# Substitutions at an antibody interface with a cupin domain

A surface that mixes acidic and basic side chains with exposed backbone and scattered nonpolar groups poses a chemical problem: a binder must make up for the water it displaces from each polar group while fitting the patches in between. The site considered here spans strands and loops of a cupin type-2 domain-containing protein from Pseudomonadota, and the binder is an antibody Fv. Structures and binding changes alike are computed predictions, not laboratory measurements.

Target sequence: MTVVAHADQQREEWRAGVISRMQISALNGATQLCIFEQWLQPEAGPPTHWHPVEEVLTVLSGEAEMWIDEKHVVLAGGQSLIVAARQKHGFRNVGSGTLHVHAVLAAPIFEATFDGSAEPVRRWIPRQPGPNQAIGSIRQLR

Starting design: VH: QITLKESGPTLVKPTQTLTLTCTVSGFSLTSYGVNWIRQPPGKALEWLGVIYARGYKVYNAAFMSRLTITKDNSKNQVVLTMNNMDPVDTATYYCARMNFTRYSDYMDYWGQGTLVTVSS VL: DIQMTQSPSSLSASVGDRVTITCKASQDIFYELAWYQQKPGKAPKLLIYDATKRFTGVPDRFSGSGYGTDFTFTISSLQPEDIATYFCQQLITTPFTFGQGTKLEIK

Modelled complex:
């Protein structure tokens, strides 16, 4: 049984005005989902991208303009958007305070391909310990 | 058609406050942000800060204690204020438009720049 | 802050030559990189954004490539009017830092 205390997880700036925190991923034992949260400053947000898997984006507080292809909507706290696998989308903070969002992807790692980029961004891929790592007896055969 | 032009004093004494105005034309400050950048003679460009279309501001931490960026959308003006000027602040100061789209962020059009000399 | 390191710092080439300039970021910036041309006494002009996309009106001889930390700017056939200093800039996180520049001269 694995319990993750979110307050102990590091906050990371992924791009200007976007702070992210991993909650659940392959790094802490998930095999089918990853879950993370973001705090976005006004006017900040990811540009158009897609994931190979389905995503659920939930606004916890603030106002987000979210778009899928040519359609858009403004979400407020308590609302969620379903983004289908490979569907191009993005969002930005259209409020005056911090936007707080929660995201679930149907994969144990984060992967996103930004429009016009040939390479995906991948995060939370577990590093395989080498045989010489002294840390905690590297045998994970159990 | 899209233009930015920096104006203000060209000579400032140490400890004085510099105020520069960027006057824009051919686009709305409600749709685009504006960056301030400087270039000391013979040195690299140095990003100072940005004011975004809806007024959110971000400053380079190295300058944020003495730097203020404001704007007046109706006058098409963005104003840089830098307190406590020192001779090391001698540079050409530029404003540049920030294009912040659903697809890309980039600084597309720059003003001609204005040289500010800080000396006694 | 993300440091941008350009090389070479200066370069001499003949008209018609292929010119290559590199830019290395101190951490992953993915594709968020721009290239500028600055002629003496003039403001920088945007050439390439998002590492590979030519800005409006930029001639086809200018191109960019790279992803992550290592980026390349190429002039496929140098023209006399290409004498300038060239800069890279990262736009992933603030401060949006610039490289030190590469001065390009004609032999």
């Amino acid at each position: 049984m694995t319990v993750v205390a979110h307050a102990d997880q590091q906050r990371e700036e992924w791009r200007a005005g976007v702070i992210s925190r991993m909650q659940i991923s392959a790094l802490n034992g998930a095999t089918q989902l990853c879950i993370f949260e973001q705090w976005l400053q006004p006017e900040a947000g990811p540009p158009t991208h897609w994931h190979p898997v389905e995503e659920v984006l939930t606004v916890l507080s603030g106002e987000a303009e979210m778009w899928i292809d040519e359609k858009h909507v403004v979400l407020a706290g308590g609302q969620s958007l379903i983004v289908a696998a490979r569907q191009k989308h993005g969002f930005r903070n259209v409020g005056s305070g911090t936007l707080h969002v929660h995201a679930v992807l149907a994969a144990p790692i984060f992967e996103a391909t930004f429009d016009g980029s040939a390479e995906p961004v991948r995060r939370w891929i577990p590093r395989q310990p080498g045989p010489n790592q002294a840390i905690g007896s590297i045998r994970q055969l159990r | 058609q899209i233009t930015l032009k920096e104006s203000g004093p060209t000579l400032v004494k140490p400890t004085q406050t510099l105020t520069l105005t960027c006057t824009v034309s051919g686009f709305s400050l409600t749709s685009y942000g504006v960056n301030w950048i400087r270039q000391p003679p013979g040195k690299a460009l140095e990003w100072l800060g940005v004011i975004y279309a809806r007024g959110y501001k971000v400053y380079n931490a190295a300058f944020m204690s003495r730097l203020t960026i404001t704007k007046d959308n109706s006058k098409n003006q963005v104003v840089l204020t830098m307190n406590n000027m020192d001779p090391v602040d001698t540079a050409t100061y530029y404003c540049a438009r920030m294009n912040f789209t659903r697809y890309s962020d980039y600084m597309d059009y720059w003003g001609q720049g204005t040289l500010v000399t800080v000396s006694s | 802050d993300i440091q941008m390191t350009q090389s070479p710092s200066s370069l001499s080439a003949s008209v018609g030559d292929r010119v290559t300039i590199t830019c290395k970021a101190s951490q992953d910036i993915f594709y968020e990189l721009a290239w500028y041309q600055q002629k003496p006494g003039k403001a920088p002009k945007l050439l390439i954004y998002d590492a590979t996309k030519r800005f409006t009106g930029v001639p086809d001889r200018f191109s960019g490539s790279g992803y992550g930390t290592d980026f390349t700017f190429t002039i496929s056939s140098l023209q006399p009017e290409d004498i300038a200093t060239y800069f890279c800039q990262q736009l992933i996180t603030t401060p949006f830092t610039f490289g030190q520049g590469t001065k390009l001269e004609i032999k």

Numbering is sequential along each chain rather than by an antibody scheme. Binder residues are marked VH or VL, and all others belong to the target. Each mutant is compared with the parent sequence, meaning the best design up to that point.

## CDR-L1 and the VH loops around target Glu43

With VL F30E, predicted binding goes down sharply, and the parent sequence is kept. VL Phe30, in CDR-L1, rests against target Val121, whereas the mutant cannot be placed reliably on the target. A likely cost is putting a strongly hydrated carboxylate beside a nonpolar side chain.

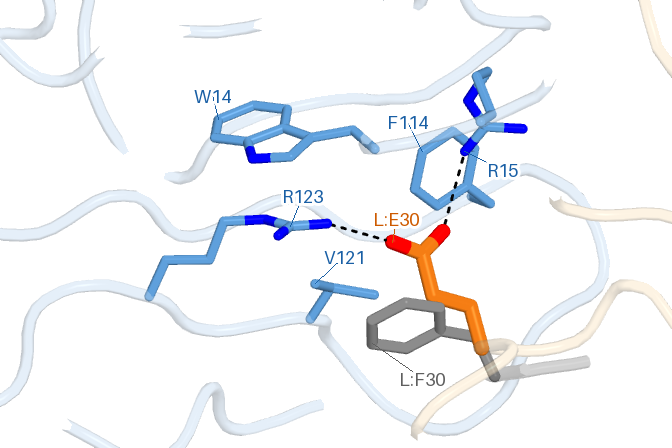
VL F30E, with the old side chain in gray, the new one in orange, and target Trp14, Arg15, Phe114, Val121 and Arg123 in blue. Each close-up shows one of several predicted models, with close polar atoms joined by dashes; a bond that most other predictions lack is treated as absent in the text.

All told, the VH G55S mutant is predicted to bind the target about as well as the parent sequence, and it is not adopted. Glycine and serine at this CDR-H2 position both hydrogen-bond to target Glu43 through their backbone, which may explain why a small added side chain matters little.

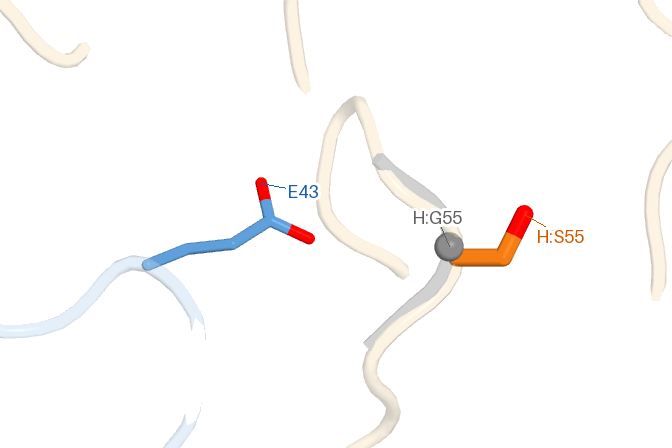
VH G55S beside target Glu43.

VH F100I: a better predicted binder, and the new parent sequence. In CDR-H3, VH Phe100 lies against target Glu43 and Arg92, while isoleucine only grazes Arg92. The backbone hydrogen bond from VH Tyr56 to Glu43 is also lost. The smaller, branched side chain may suit the loop better, but the contacts do not explain the gain.

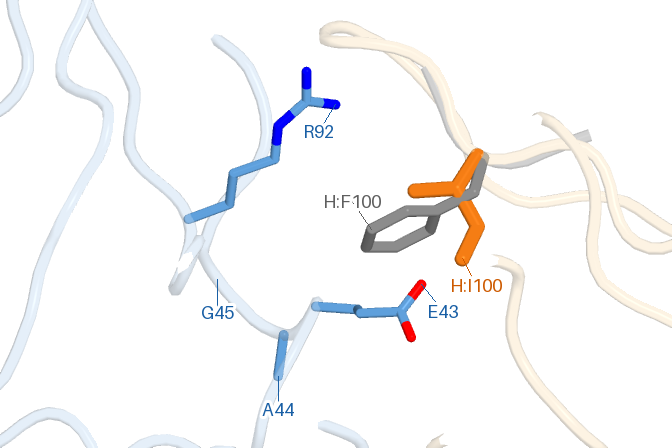
VH F100I with target Glu43, Ala44, Gly45 and Arg92.

## The VL contact surface, CDR-H3 and CDR-H2

Predicted binding falls steeply with VL F96N, which is set aside. VL Phe96, in CDR-L3, sits against target Ala16, and the mutant yields no dependable model of the complex. Asparagine is smaller and polar, so it probably cannot cover the alanine methyl group as the ring does.

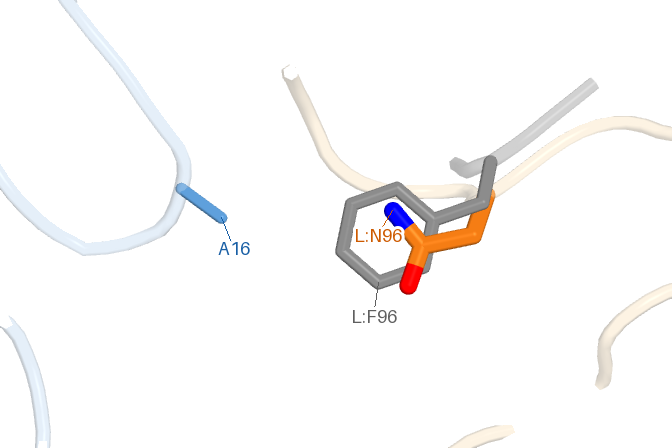
VL F96N beside target Ala16.

Overall, the VL F30R mutant is expected to bind more weakly, so the parent sequence stands. Arginine keeps the contact with target Val121, reaches Phe114 and hydrogen-bonds to the Trp14 backbone, but it also brings positive charge close to Arg15 and Arg123. Elsewhere, VH Asp105 gains a salt bridge to Arg15, and VH Gly55 loses its bond to Glu43. Repulsion plausibly outweighs the added contacts. Together with the glutamate result, this suggests that neither charge suits the position.

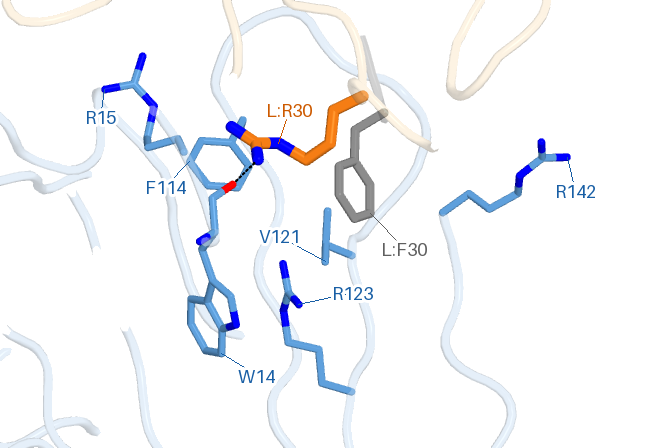
VL F30R among target Trp14, Arg15, Phe114, Val121, Arg123 and Arg142.

VH S104W: a far worse binder by prediction, and not retained. VH Ser104, in CDR-H3, makes only marginal contact with target Pro47, and with tryptophan no trustworthy bound arrangement emerges. The indole may be too large for the space or may distort the loop, since a lightly engaged residue does not necessarily border an empty pocket.

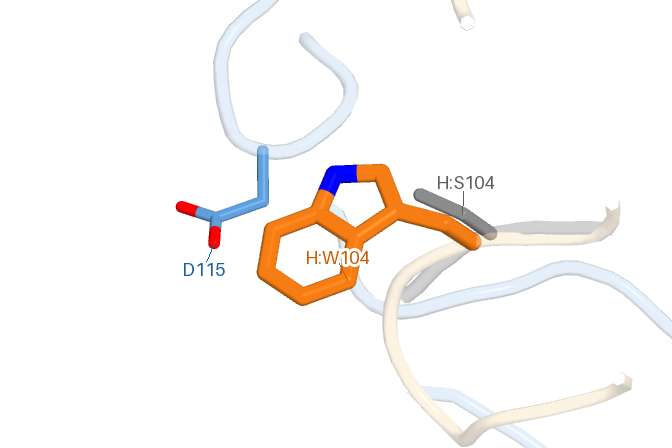
VH S104W with target Asp115.

When VH G55H is combined with VL F96L, computed binding drops greatly, and neither is kept. In the parent sequence, these positions supply a backbone bond to target Glu43 and a ring against Ala16, but the mutant's placement is too uncertain to assign contacts. Histidine could crowd CDR-H2 and leucine could fit Ala16 poorly, although the two effects cannot be separated.

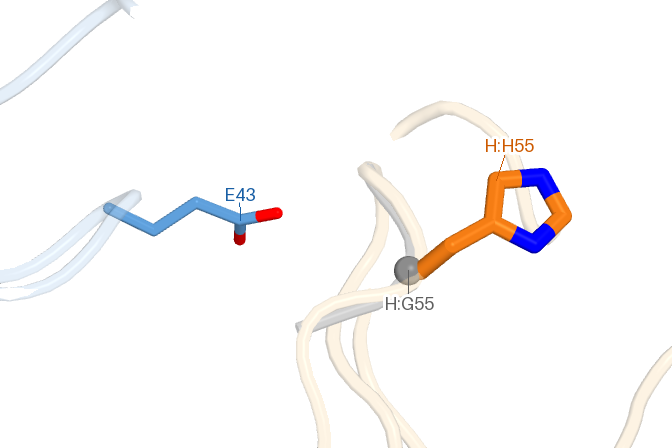
VH G55H beside target Glu43.

Taken together, VL T52S and VL F96M give a mutant predicted to bind much more weakly, leaving the parent sequence unchanged. The faint contact of VL Thr52, in CDR-L2, with target Gly116 does not persist with serine, and methionine only brushes Ala16. The VH Gly55 bond to Glu43 and the packing of VL Thr93 against Arg15 also disappear. Neither substitution is isolated here, but every mutant lacking VL Phe96 fares badly, consistent with a need for its flat, rigid ring.

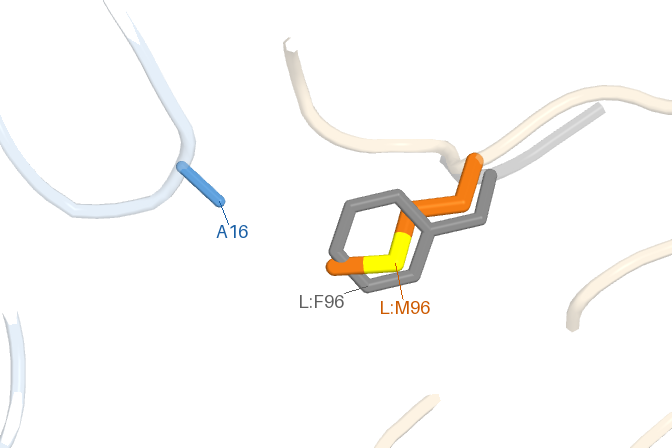
VL F96M beside target Ala16.

VL T93L: a stronger binder in the prediction, and it is carried forward. Threonine and leucine at this CDR-L3 position both lie against target Glu13 and Arg15, so no new partner accounts for the gain. Charged side chains have nonpolar stems, and the larger, more hydrophobic leucine may cover these more fully.

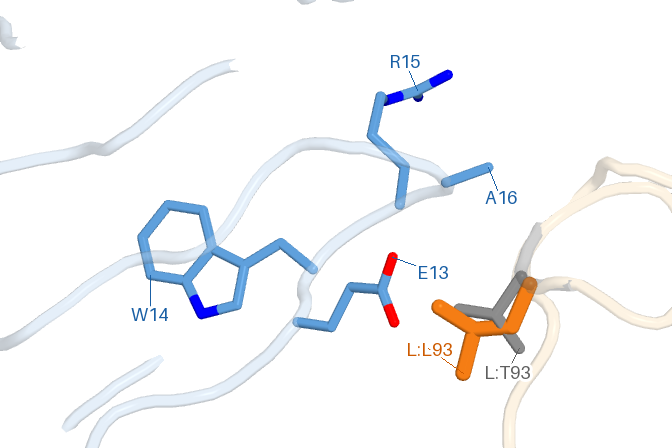
VL T93L alongside target Glu13, Trp14, Arg15 and Ala16.

## Aromatic contacts and their surroundings in CDR-H2, CDR-L1 and CDR-H3

With VH Y56S, modelled binding goes down by a wide margin, and tyrosine stays. VH Tyr56, in CDR-H2, hydrogen-bonds to target Gln41 and lies across Gln41 and Pro42. Serine still touches Pro42 and forms hydrogen bonds to its backbone and to Glu43, but it loses Gln41. The new bonds, which must compete with water, apparently do not replace what tyrosine provides.

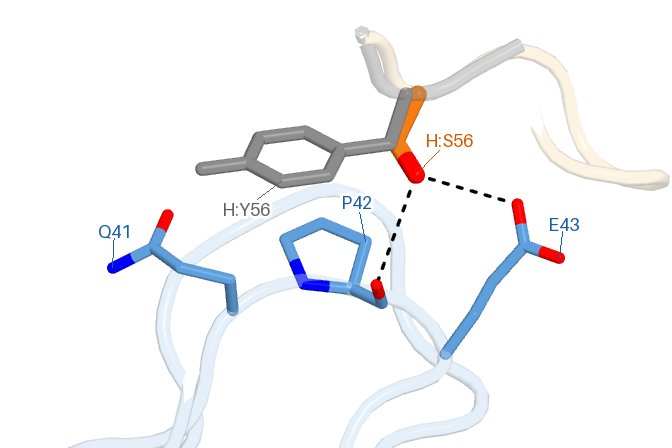
VH Y56S with target Gln41, Pro42 and Glu43.

On balance, the VL F30I mutant binds the target no differently in the prediction, and phenylalanine is retained. In the current parent sequence, VL Phe30 contacts target Arg142 as well as Val121, while isoleucine keeps only Val121. Given the losses with glutamate and arginine, nonpolar character seems to matter more here than aromaticity.

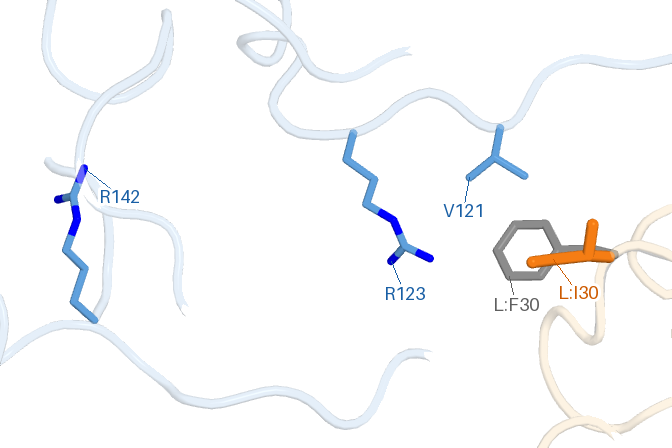
VL F30I with target Val121, Arg123 and Arg142.

VH Y103K with VL T94S: a much poorer predicted binder, and both are dropped. VH Tyr103, in CDR-H3, rests on target Thr48 and Asp115, and lysine trades that packing for a salt bridge to Asp115. VL position 94, in CDR-L3, only skims Ala16 with either side chain. The contacts point to the lost tyrosine packing as the likelier cause, though the pairing leaves this unproven.

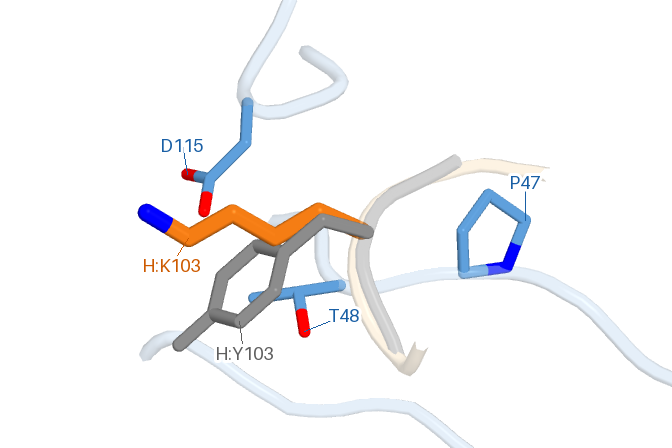
VH Y103K with target Pro47, Thr48 and Asp115.

Expected binding declines with VH Y56N, which is not adopted. Asparagine preserves the contact with target Pro42 but gives up both the packing and the hydrogen bond at Gln41. Serine loses the same partner, suggesting that short polar side chains lack the reach and surface this position needs.

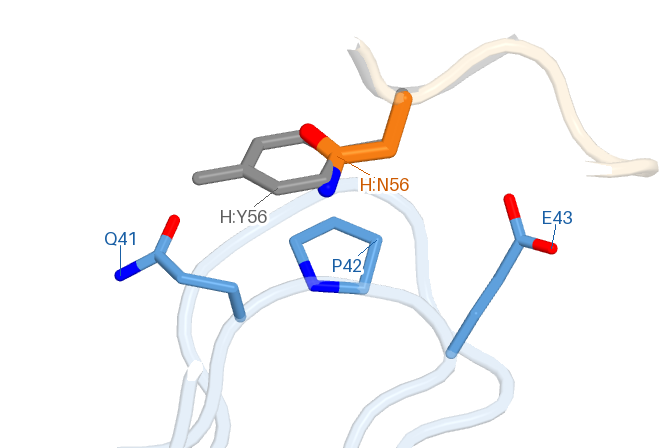
VH Y56N with target Gln41, Pro42 and Glu43.

All told, the mutant carrying VH A53P and VH M98F is predicted to bind more strongly, and it becomes the parent sequence. In CDR-H2, proline has no amide hydrogen to donate, and alanine's backbone bond to target Glu43 gives way to a glancing contact. Meanwhile, VH Tyr56 regains its backbone bond to Glu43 and packs against that residue. VH position 98, in CDR-H3, has no consistent target contact before or after. Proline may stiffen its loop, and phenylalanine may improve packing within the Fv, but neither can be credited alone.

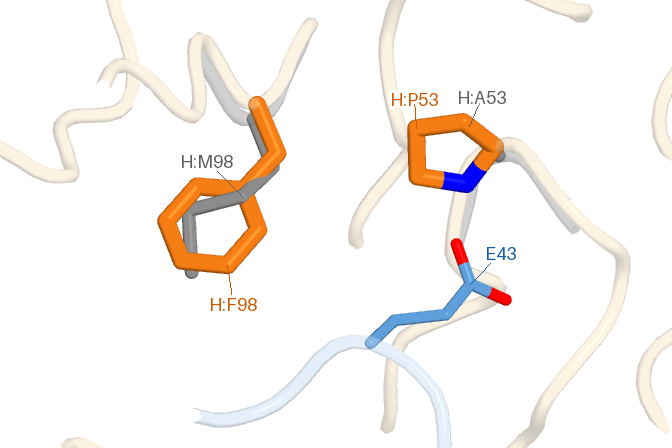
VH A53P and VH M98F with target Glu43.

VH Y103F: essentially no change in predicted binding, so the parent sequence is kept. Phenylalanine meets target Thr48 and Asp115 just as tyrosine does, which implies that the ring does the work and the hydroxyl adds little.

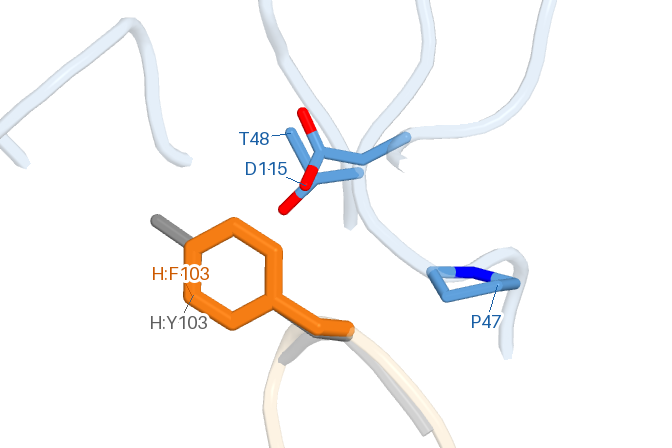
VH Y103F with target Pro47, Thr48 and Asp115.

## The interface as a whole

The best design carries VH A53P, VH M98F, VH F100I and VL T93L. Its predicted binding is far better than that of the starting design, and its interface is modelled with confidence.

Final design: VH: QITLKESGPTLVKPTQTLTLTCTVSGFSLTSYGVNWIRQPPGKALEWLGVIYPRGYKVYNAAFMSRLTITKDNSKNQVVLTMNNMDPVDTATYYCARFNITRYSDYMDYWGQGTLVTVSS VL: DIQMTQSPSSLSASVGDRVTITCKASQDIFYELAWYQQKPGKAPKLLIYDATKRFTGVPDRFSGSGYGTDFTFTISSLQPEDIATYFCQQLILTPFTFGQGTKLEIK

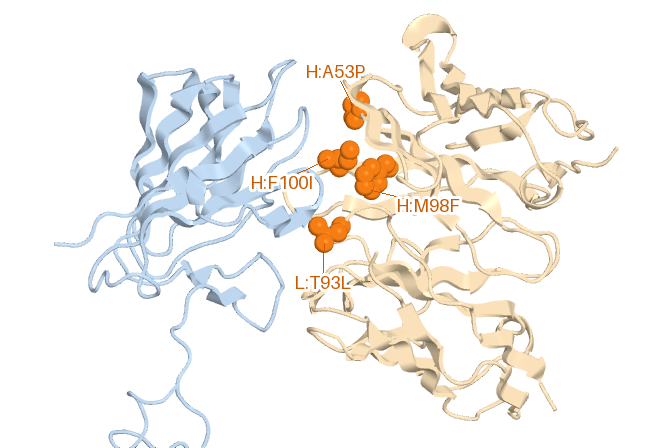
The final complex, with the target in pale blue, the binder in pale orange, and side chains that differ from the start as orange spheres.

The modelled interface rests partly on polar contacts that no mutant tests. VH Arg102 forms a salt bridge with target Glu65, hydrogen-bonds to Thr48 and lies against Trp67. VL Glu32 pairs with Arg15, VL Ile92 makes a backbone bond with Ala16, and VH Arg54 engages Glu43 and Val94.

Around these, the predictions favor aromatic and nonpolar packing, even against polar target residues: tyrosine at VH 56 over Gln41 to Glu43, tyrosine or phenylalanine at VH 103 against Thr48 and Asp115, and phenylalanine at VL 96 against Ala16. They also favor phenylalanine or isoleucine at VL 30 beside Val121, and leucine at VL 93 along Glu13 and Arg15. In the VH loops, they prefer isoleucine to phenylalanine at 100, support proline at 53 together with phenylalanine at 98, and accept glycine or serine at 55, where the backbone holds Glu43. They argue against either charge at VL 30, a bulky tryptophan at VH 104, and giving up the rings at VH 56, VH 103 or VL 96, even where the replacement offers a new hydrogen bond or salt bridge.